# Mutating a nanobody against a cyanobacterial universal stress protein

The target was a universal stress protein from Cyanobacteriota, or possibly one domain of it. The site spanned strands, loops and helices, mixing hydrophobic patches with charged side chains and exposed backbone. All structures and binding outcomes described here are computational predictions, and none was measured.

Target sequence: MTWLKKKSVLIPIDFSEASYQAIAPAKEYVEELSSLKLIHVLAPLHPADPAAIWGTLSDDERKQKVQEFLTQKLSEMGYEGAQIEVAIGDPANKIIDYSQTVEADLIVMSSHDRKEISRLLLGSVAERVVRLAHCPVLILK

Starting nanobody: QVQLVESGGGLVQVGGSLRLSCVVSGSDFGDYLIGWYRQAPGKRREMVADILGKDLPFYAGSVKGRFTISRDNAKKTSYLQMNNVKPEDTGVYYCRLEAFIPYWGQGTQVTVSS

Computed backbone of the complex, before any changes:
């Protein structure tokens, strides 16, 4: 089915087990692993008030170390070949920006809030991604 | 919900050692980037150490070789072992867990005395 097959699937990762579990369903939409794009968004070390001028890792060093970690993790999980991006900033904005950069035609992500029984059906980042995305978003419980 | 609780702070003599603990609840703990930050009075909060997964630590230059970060996933706990402490290590130490948004503990005071 041409509608069900995607060329660029974006999967936001926050290192939770639930976020890693989103990769398997997303893989069912693509013909090759290079069509899977993972993104992790690091919070800045100094959002409005830079804190760690002395002895703090540079943003580039943090991104590189996280990228190396995710590369190894995906290889161990059998997803070698998936593309990995690490960004720094606001999670929802960076996810949306990167989805446009890679021309994502599907975003697959977990809700992250399923442990809250009675209050939130959807995490704040996932809610913003659903609202702002220019492509379909699949939210996994 | 996600909660981080620091403990182990207190008074320590210059050159001494102290071990801080951060217990995480309300999360699977997983591979989260978890770390320690500190803030001295009148200063900005600064990174001290982060650890990604079981054994990928990052250290600020000011503490490298003296501090060791570790984690015990079964106990959902991160540790900061502070050795050979200096007066400039005085401050409130905060545990931080990085998910899509950062979570912070309330902090634990470390005071280094001569």
């Amino acid at each position: 089915m041409t509608w069900l097959k995607k060329k660029s699937v974006l999967i936001p990762i926050d290192f939770s087990e639930a976020s890693y579990q989103a990769i398997a369903p997303a893989k069912e939409y693509v013909e090759e692993l290079s069509s899977l794009k993972l993104i992790h968004v690091l919070a800045p070390l100094h959002p409005a008030d830079p804190a760690a001028i002395w002895g703090t890792l540079s943003d580039d060093e943090r991104k590189q170390k996280v990228q190396e970690f995710l590369t190894q993790k995906l290889s161990e999980m059998g997803y070698e070949g998936a593309q990995i991006e690490v960004a720094i900033g606001d999670p929802a904005n960076k996810i949306i920006d990167y989805s446009q950069t890679v021309e994502a035609d599907l975003i697959v992500m977990s809700s992250h809030d399923r442990k809250e029984i009675s209050r939130l059906l959807l995490g704040s980042v996932a809610e913003r991604v659903v609202r702002l995305a220019h492509c379909p978003v699949l939210i996994l419980k | 919900q996600v909660q981080l609780v620091e403990s182990g702070g207190g008074l320590v003599q210059v050159g001494g050692s102290l071990r801080l603990s951060c217990v995480v609840s309300g999360s699977d703990f997983g591979d989260y980037l978890i770390g320690w930050y500190r803030q001295a009075p009148g200063k900005r909060r600064e990174m001290v150490a982060d650890i990604l997964g079981k054994d990928l630590p990052f250290y600020a230059g000011s503490v490298k070789g003296r501090f060791t970060i570790s984690r015990d996933n079964a106990k959902k706990t991160s540790y900061l072992q502070m050795n050979n402490v200096k007066p400039e290590d005085t401050g409130v130490y905060y545990c931080r867990l990085e998910a899509f948004i950062p979570y912070w503990g309330q902090g634990t005071q470390v005071t280094v005395s001569s």

Residues are numbered sequentially along each chain, without an antibody numbering scheme. Mutations are always in the nanobody, and the residues it touches are the target's.

At the start, the nanobody's CDR1 loop lay near target Asp14 and Tyr20, CDR2 met Phe15 and the helix carrying Phe69, and CDR3 reached toward Pro12, Met109 and Val125. Each design was made from, and compared with, the best one so far, called the parent sequence.

Design 1. G26Y and D31L changed CDR1. Gly26 had no steady contact, whereas Asp31 hydrogen-bonded to target Tyr20, packed against Tyr20 and Phe69, and formed a salt bridge with Lys73. The design scored far below the parent sequence, and no reliable binding arrangement emerged. Leucine can make neither polar bond, a plausible cause, although Tyr26 may have contributed.

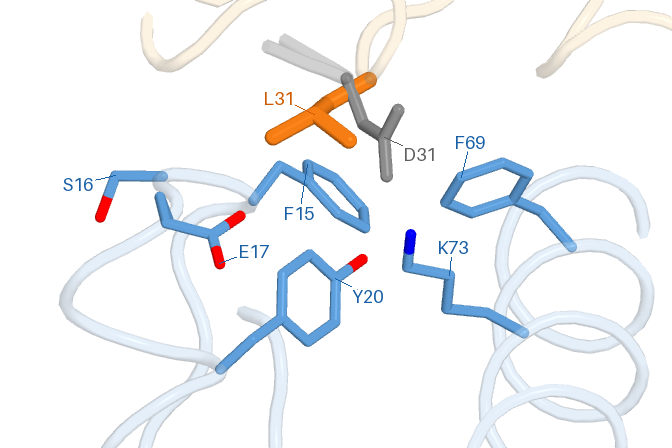
D31L near target Tyr20, Phe69 and Lys73, with the old side chain gray, the new one orange and target residues blue. These views use one predicted model apiece and draw its polar contacts as dashes; the text goes by what most predictions agree on, which may be fewer bonds.

Design 2. Y32A, F58Y and A99G altered one residue in each CDR. Tyr32 had rested on target Asp14 and Ser16, Phe58 on Leu57 and Lys65, and Ala99 had grazed Asp14, His40 and Val41. Predicted affinity was higher, making this the parent sequence. Ala32 brushed Phe15, Tyr58 kept Leu57, Gly99 made only light contact, and nanobody Glu98 gained a hydrogen bond to His40. Less bulk may have let the loops settle, but no single mutation could be credited.

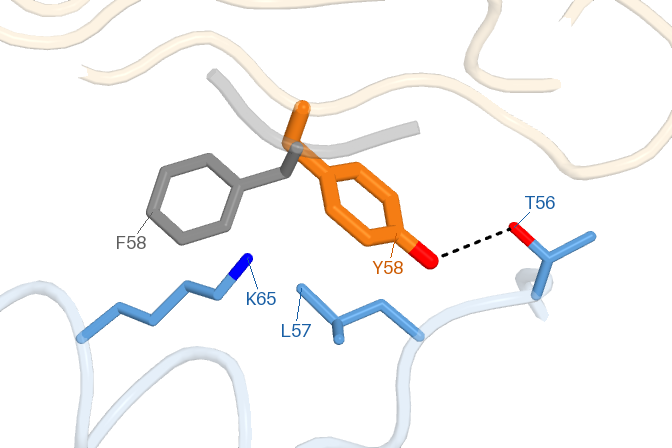
F58Y beside target Thr56, Leu57 and Lys65.

Design 3. D50Y, L52M and Y58Q all fell in CDR2. Asp50 had paired with target Arg62, Leu52 had nestled against Phe15, Val66 and Phe69, and Tyr58 against Leu57. This was a poorer predicted binder, with no dependable placement on the target. Giving up a salt bridge while disturbing two hydrophobic contacts probably cost too much.

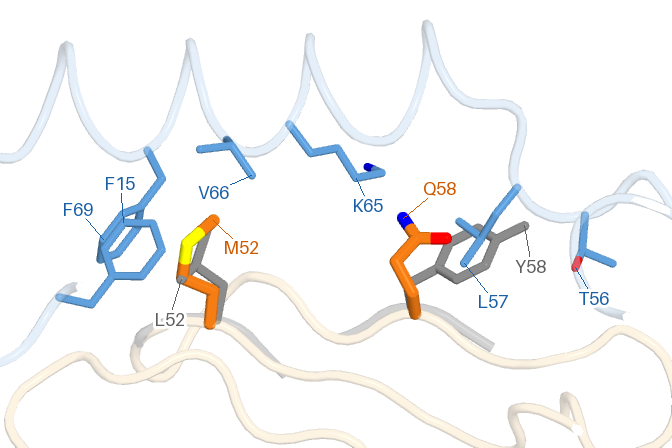
L52M and Y58Q near target Phe15, Leu57, Val66 and Phe69.

Design 4. D28L in CDR1 accompanied E98Y in CDR3. Asp28 had hydrogen-bonded to the backbone of target Glu17 and Ala18, and Glu98 had bonded to His40 and touched Leu42. The design underperformed badly in silico and could not be placed with confidence. Both carboxylates had served as hydrogen-bond partners, so either loss could have been responsible.

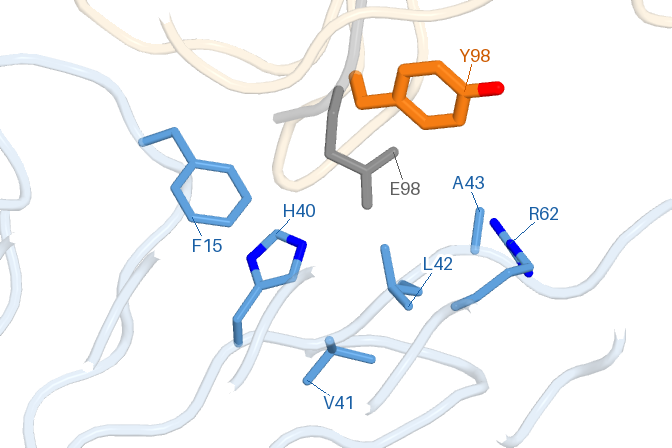
E98Y near target His40, Leu42 and Arg62.

Design 5. L56W enlarged a CDR2 residue that skimmed target Lys65, and R96F replaced a CDR3 arginine bonded to the Ala43 backbone. Predicted affinity was essentially unchanged, and the parent sequence was kept. The nanobody shifted, with Trp56 lying against Glu68 and Phe69 and Phe96 making no lasting contact. New framework contacts with target Ile53 and Trp54 may have offset the lost bonds to Arg62 and His40.

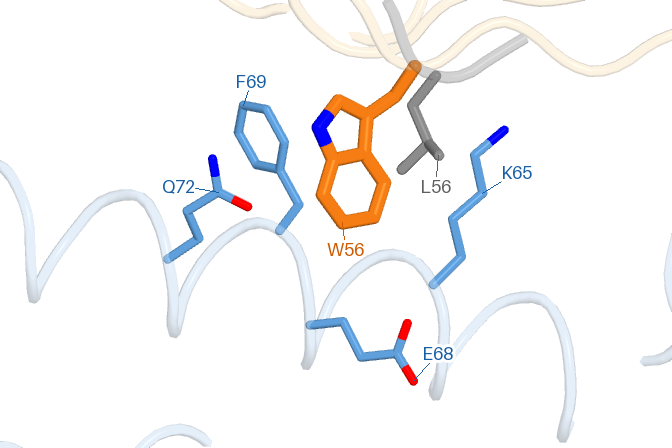
L56W beside target Lys65, Glu68 and Phe69.

Design 6. Y58R and R96M replaced the ring on target Leu57 and the arginine bonded to Ala43. The design scored far below its parent and yielded no trustworthy complex. Since design 5 had tolerated losing Arg96, suspicion fell on Arg58, whose positive charge would sit near target Arg62 and Lys65.

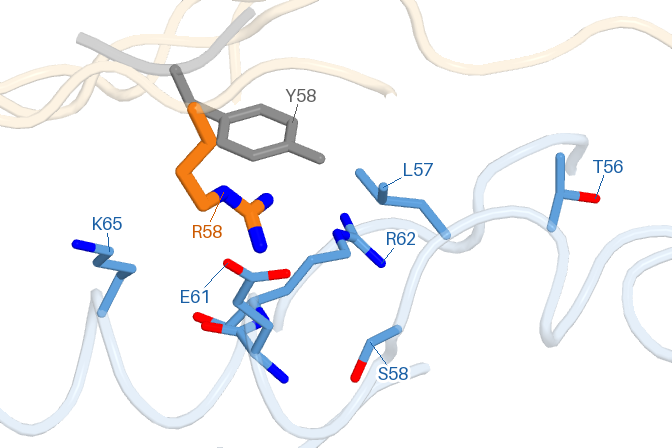
Y58R near target Leu57, Arg62 and Lys65.

Design 7. L33W changed a CDR1 residue packed against target Phe15, and P102V a CDR3 residue against Ala43. The pair was expected to enhance affinity and was carried forward. In a shifted complex, Trp33 spanned Phe15, Leu42, Lys65 and Val66, while Val102 only grazed Ala43. The framework gained contacts with target Trp54, and the salt bridge to Arg62 disappeared. The broad indole probably filled space that leucine could not, though it was not tested alone.

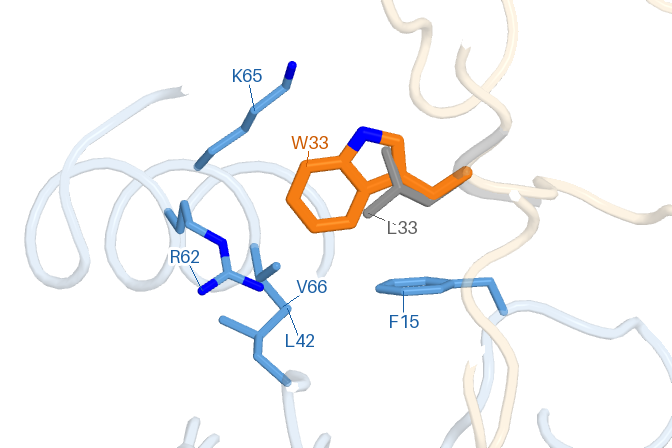
L33W among target Phe15, Leu42, Lys65 and Val66.

Design 8. Y58F removed a hydroxyl from the ring on target Leu57, and G99L added a side chain where glycine had brushed Asp14 and His40. This design outperformed the parent sequence in silico and replaced it. The nanobody moved again: Phe58 met Leu57, Arg62 and Lys65, and Leu99 pressed against Asp14. Nanobody Ala32 gained a backbone hydrogen bond to Phe15, while Trp33 traded Phe15 and Lys65 for a hydrogen bond to His40. The benefit may have come from this overall reseating.

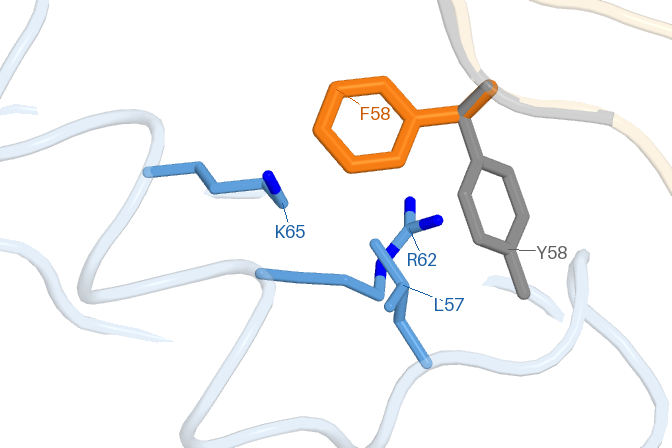
Y58F by target Leu57, Arg62 and Lys65, with the old nanobody overlaid on the new pose.

Design 9. A32G and L99A trimmed the residue bonded to the target Phe15 backbone and the one against Asp14. Predicted affinity was much lower. Yet Gly32 kept its bond, and Ala99 touched Asp14 and His112, so the contacts did not explain the drop.

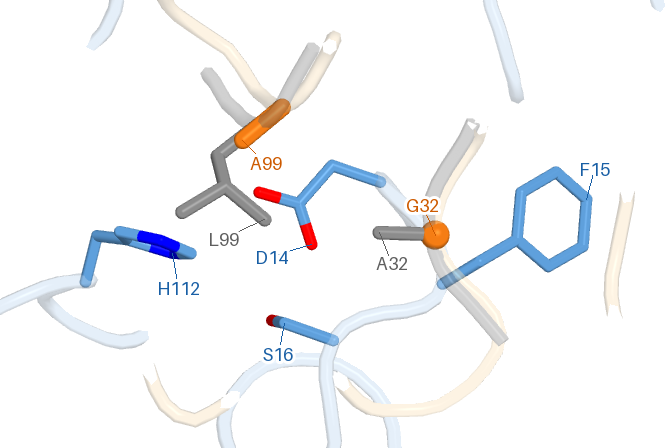
L99A and A32G near target Asp14, Phe15 and His112.

Design 10. D28E lengthened the acid bonded to the target Glu17 and Ala18 backbone, and W33L shrank the residue meeting His40, Leu42 and Val66. The result was a far poorer predicted binder. Glu28 preserved both backbone bonds, but Leu33 scarcely reached Leu42 and lost the other partners. Together with design 7, this pointed to the missing tryptophan.

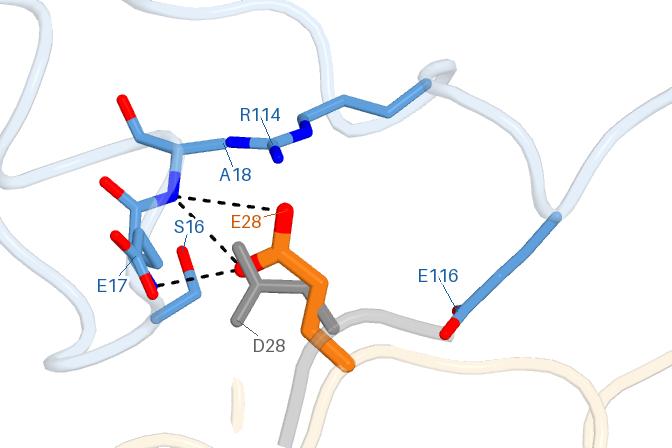
D28E beside target Ser16, Glu17 and Ala18.

Design 11. D28L and L56E replaced the aspartate bonded to the target backbone and a leucine that now lay across Lys65, Val66 and Phe69. They were expected to reduce affinity sharply. Leu28 merely brushed Ser16, Glu56 merely brushed Lys65, and the displaced nanobody lost hydrogen bonds to Phe15 and His40. Each side chain seemed mismatched: a hydrocarbon facing backbone amides, and a charge facing a largely hydrophobic patch.

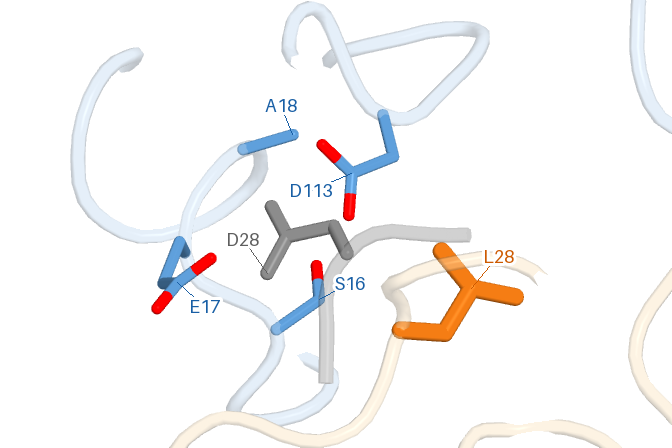
D28L beside target Ser16, Glu17 and Ala18.

Design 12. A32Y and I101Y put tyrosines where alanine bonded to the target Phe15 backbone and CDR3 isoleucine packed against Arg119 and Ser124. The design scored far below the parent sequence. Tyr32 only skimmed Phe15, Tyr101 only skimmed Leu121 and Ser124, and nanobody Asp28 lost both backbone bonds. The rings may have been too bulky for these close approaches.

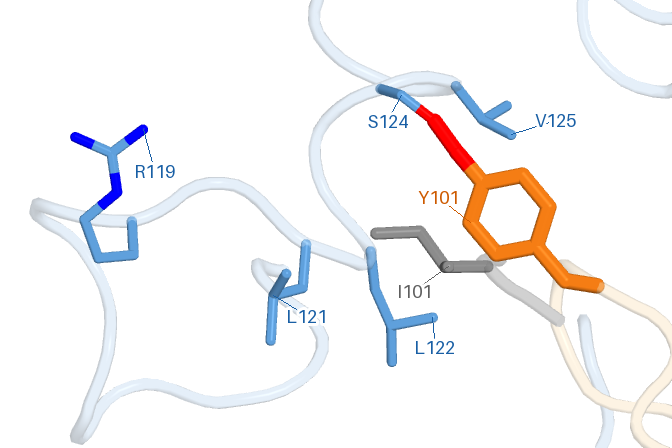
I101Y near target Arg119, Leu121 and Ser124.

Design 13. A32Y, at the Phe15 backbone contact, was paired with F100Y. CDR3 Phe100 had sat among target Pro12, Ile13, Asp14, Met109 and Val125, with its backbone bonded to Asp14. Predicted affinity fell steeply. The nanobody shifted, leaving Tyr100 on Leu121 and Tyr32 against Phe15 without the backbone bond. Nanobody Asp28 again lost its hold on Glu17, suggesting that Tyr32 disturbed CDR1 in both designs.

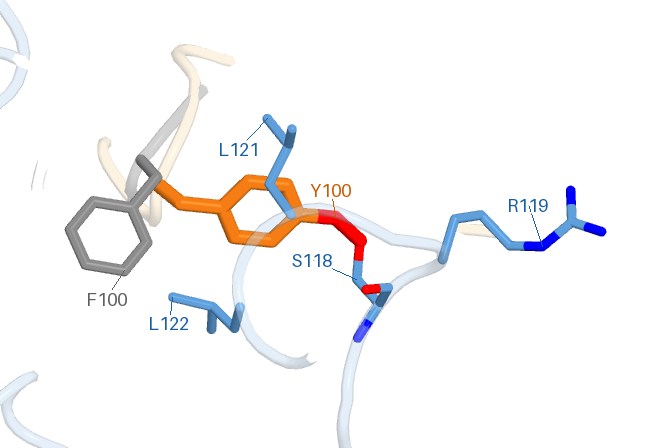
F100Y with target Arg119, Leu121 and Leu122, the old nanobody overlaid on the new pose.

Design 14. G53R and F58L changed a CDR2 glycine close to target Phe69 and the ring on Leu57, Arg62 and Lys65. In silico, the design greatly underperformed its parent. Arg53 touched Phe69 and formed a salt bridge with Glu76, but lay near the like-charged Lys73. Leu58 retained only Leu57, and neighboring nanobody leucines lost contacts with Val66 and Phe69. The new ion pair apparently could not compensate for thinner packing.

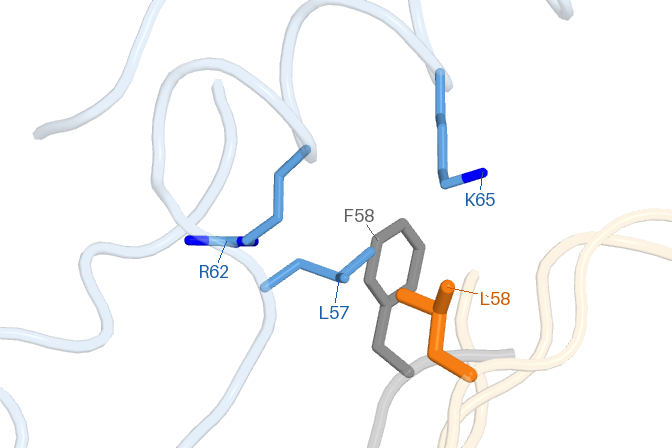
F58L beside target Leu57, Arg62 and Lys65.

Design 15. Y59S, F100Y and Y103H altered a CDR2 tyrosine grazing target Trp54, the phenylalanine among Pro12, Met109 and Val125, and a CDR3 tyrosine that packed against and hydrogen-bonded to Arg119. This was a much poorer predicted binder. Ser59 brushed Ile53, and His103 lost Arg119. Tyr100 stayed in place and bonded to the Pro12 backbone, but lost Ile13 and Met109. Both the missing arginine contact and a hydroxyl in a hydrophobic pocket may have hurt.

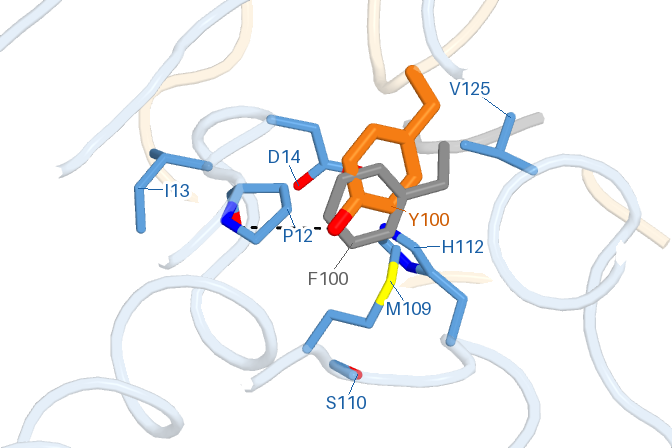
F100Y among target Pro12, Ile13, Asp14, Met109 and Val125.

Design 16. L56T, F58P and Y103M replaced the leucine on target Val66 and Phe69, the ring on Leu57, and the partner of Arg119. The design scored far lower than the parent sequence. Thr56 just reached Lys65, Pro58 and Met103 held no steady contacts, and the shifted nanobody lost its bonds to Phe15 and His40. Weakening several supports together probably unseated it.

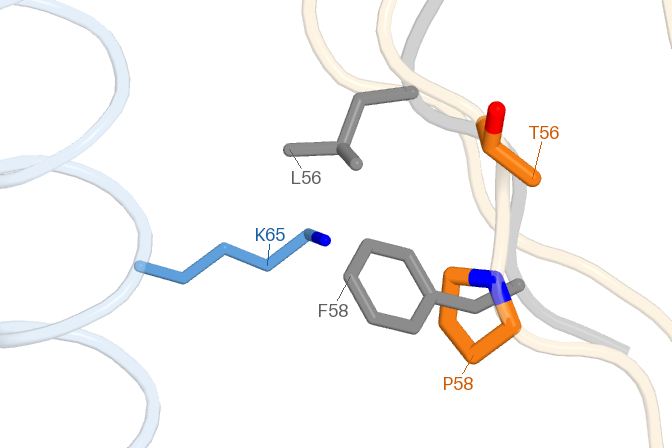
F58P and L56T near target Lys65, with the old nanobody overlaid on the new pose.

Design 17. G30M extended a CDR1 glycine that skimmed target Phe15 and Glu17, and F100L removed the ring from the pocket by Pro12 and Met109. Predicted affinity was lower. Met30 gained packing on Ser16, Glu17 and Tyr20, though nanobody Asp28 lost its Ala18 bond. Leu100 kept Met109, Val125 and the backbone bond to Asp14, but no longer reached Pro12 or Ile13, so it probably underfilled the pocket.

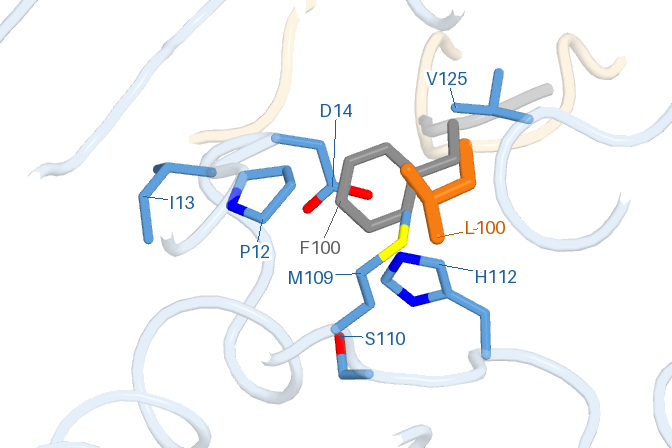
F100L among target Pro12, Ile13, Met109 and Val125.

Design 18. D28S, L52I and Y103W changed the residues holding the target Glu17 and Ala18 backbone, the Phe15, Val66 and Phe69 patch, and Arg119, respectively. They were expected to reduce affinity greatly. Ser28 only grazed Ser16, Ile52 exchanged Phe15 for Lys65, and Trp103 found no steady partner. The nanobody shifted and lost further bonds to Phe15 and His40, which a new salt bridge to Lys65 seemingly could not replace.

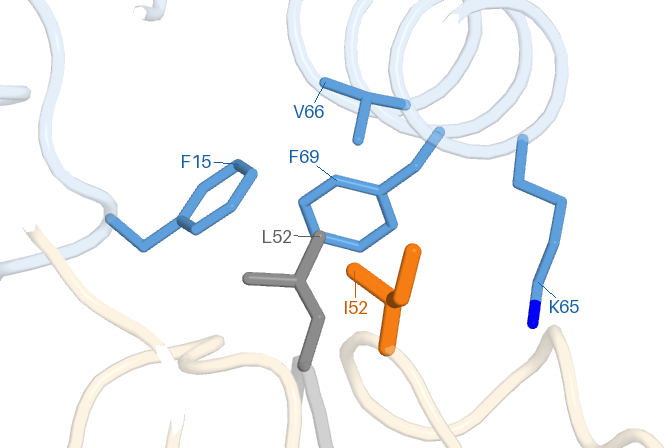
L52I near target Phe15, Lys65, Val66 and Phe69.

The best overall was design 8, a far better predicted binder than the start, with a confidently modelled interface. It carried Y32A, L33W, A99L and P102V, position 58 having returned to phenylalanine.

Final nanobody: QVQLVESGGGLVQVGGSLRLSCVVSGSDFGDAWIGWYRQAPGKRREMVADILGKDLPFYAGSVKGRFTISRDNAKKTSYLQMNNVKPEDTGVYYCRLELFIVYWGQGTQVTVSS

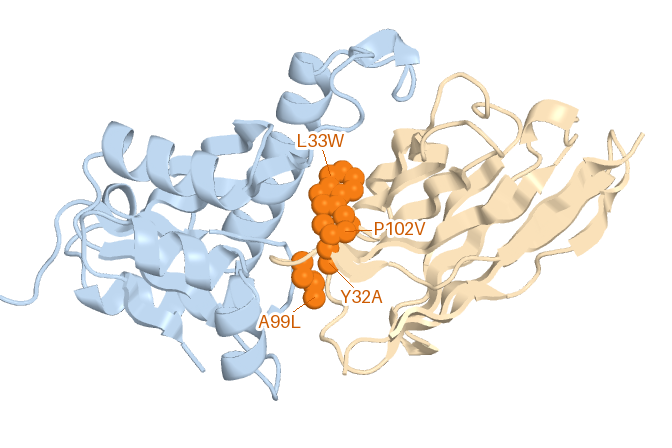
The final complex, with the target pale blue, the nanobody pale orange and side chains differing from the start as orange spheres.

Because mutations always came in groups, the preferences at individual positions remain inferences. In CDR1, the predictions favored an acid at 28 for the target's Glu17 and Ala18 backbone, Asp31 for Tyr20 and Lys73, a small alanine at 32 beside Phe15, and tryptophan at 33 for His40, Leu42 and Val66. In CDR2, they favored hydrophobic residues at 52 and 56 over Val66 and Phe69, and an aromatic ring at 58 against Leu57. In CDR3, they favored Leu99 against Asp14, phenylalanine at 100 in the pocket by Pro12 and Met109, and Ile101 and Tyr103 against Arg119.

They disfavored removing the CDR1 carboxylates, adding bulk at 32 or 101, shrinking 33, placing charge at 56 or 58, and replacing Phe100 or Tyr103, even with similar side chains.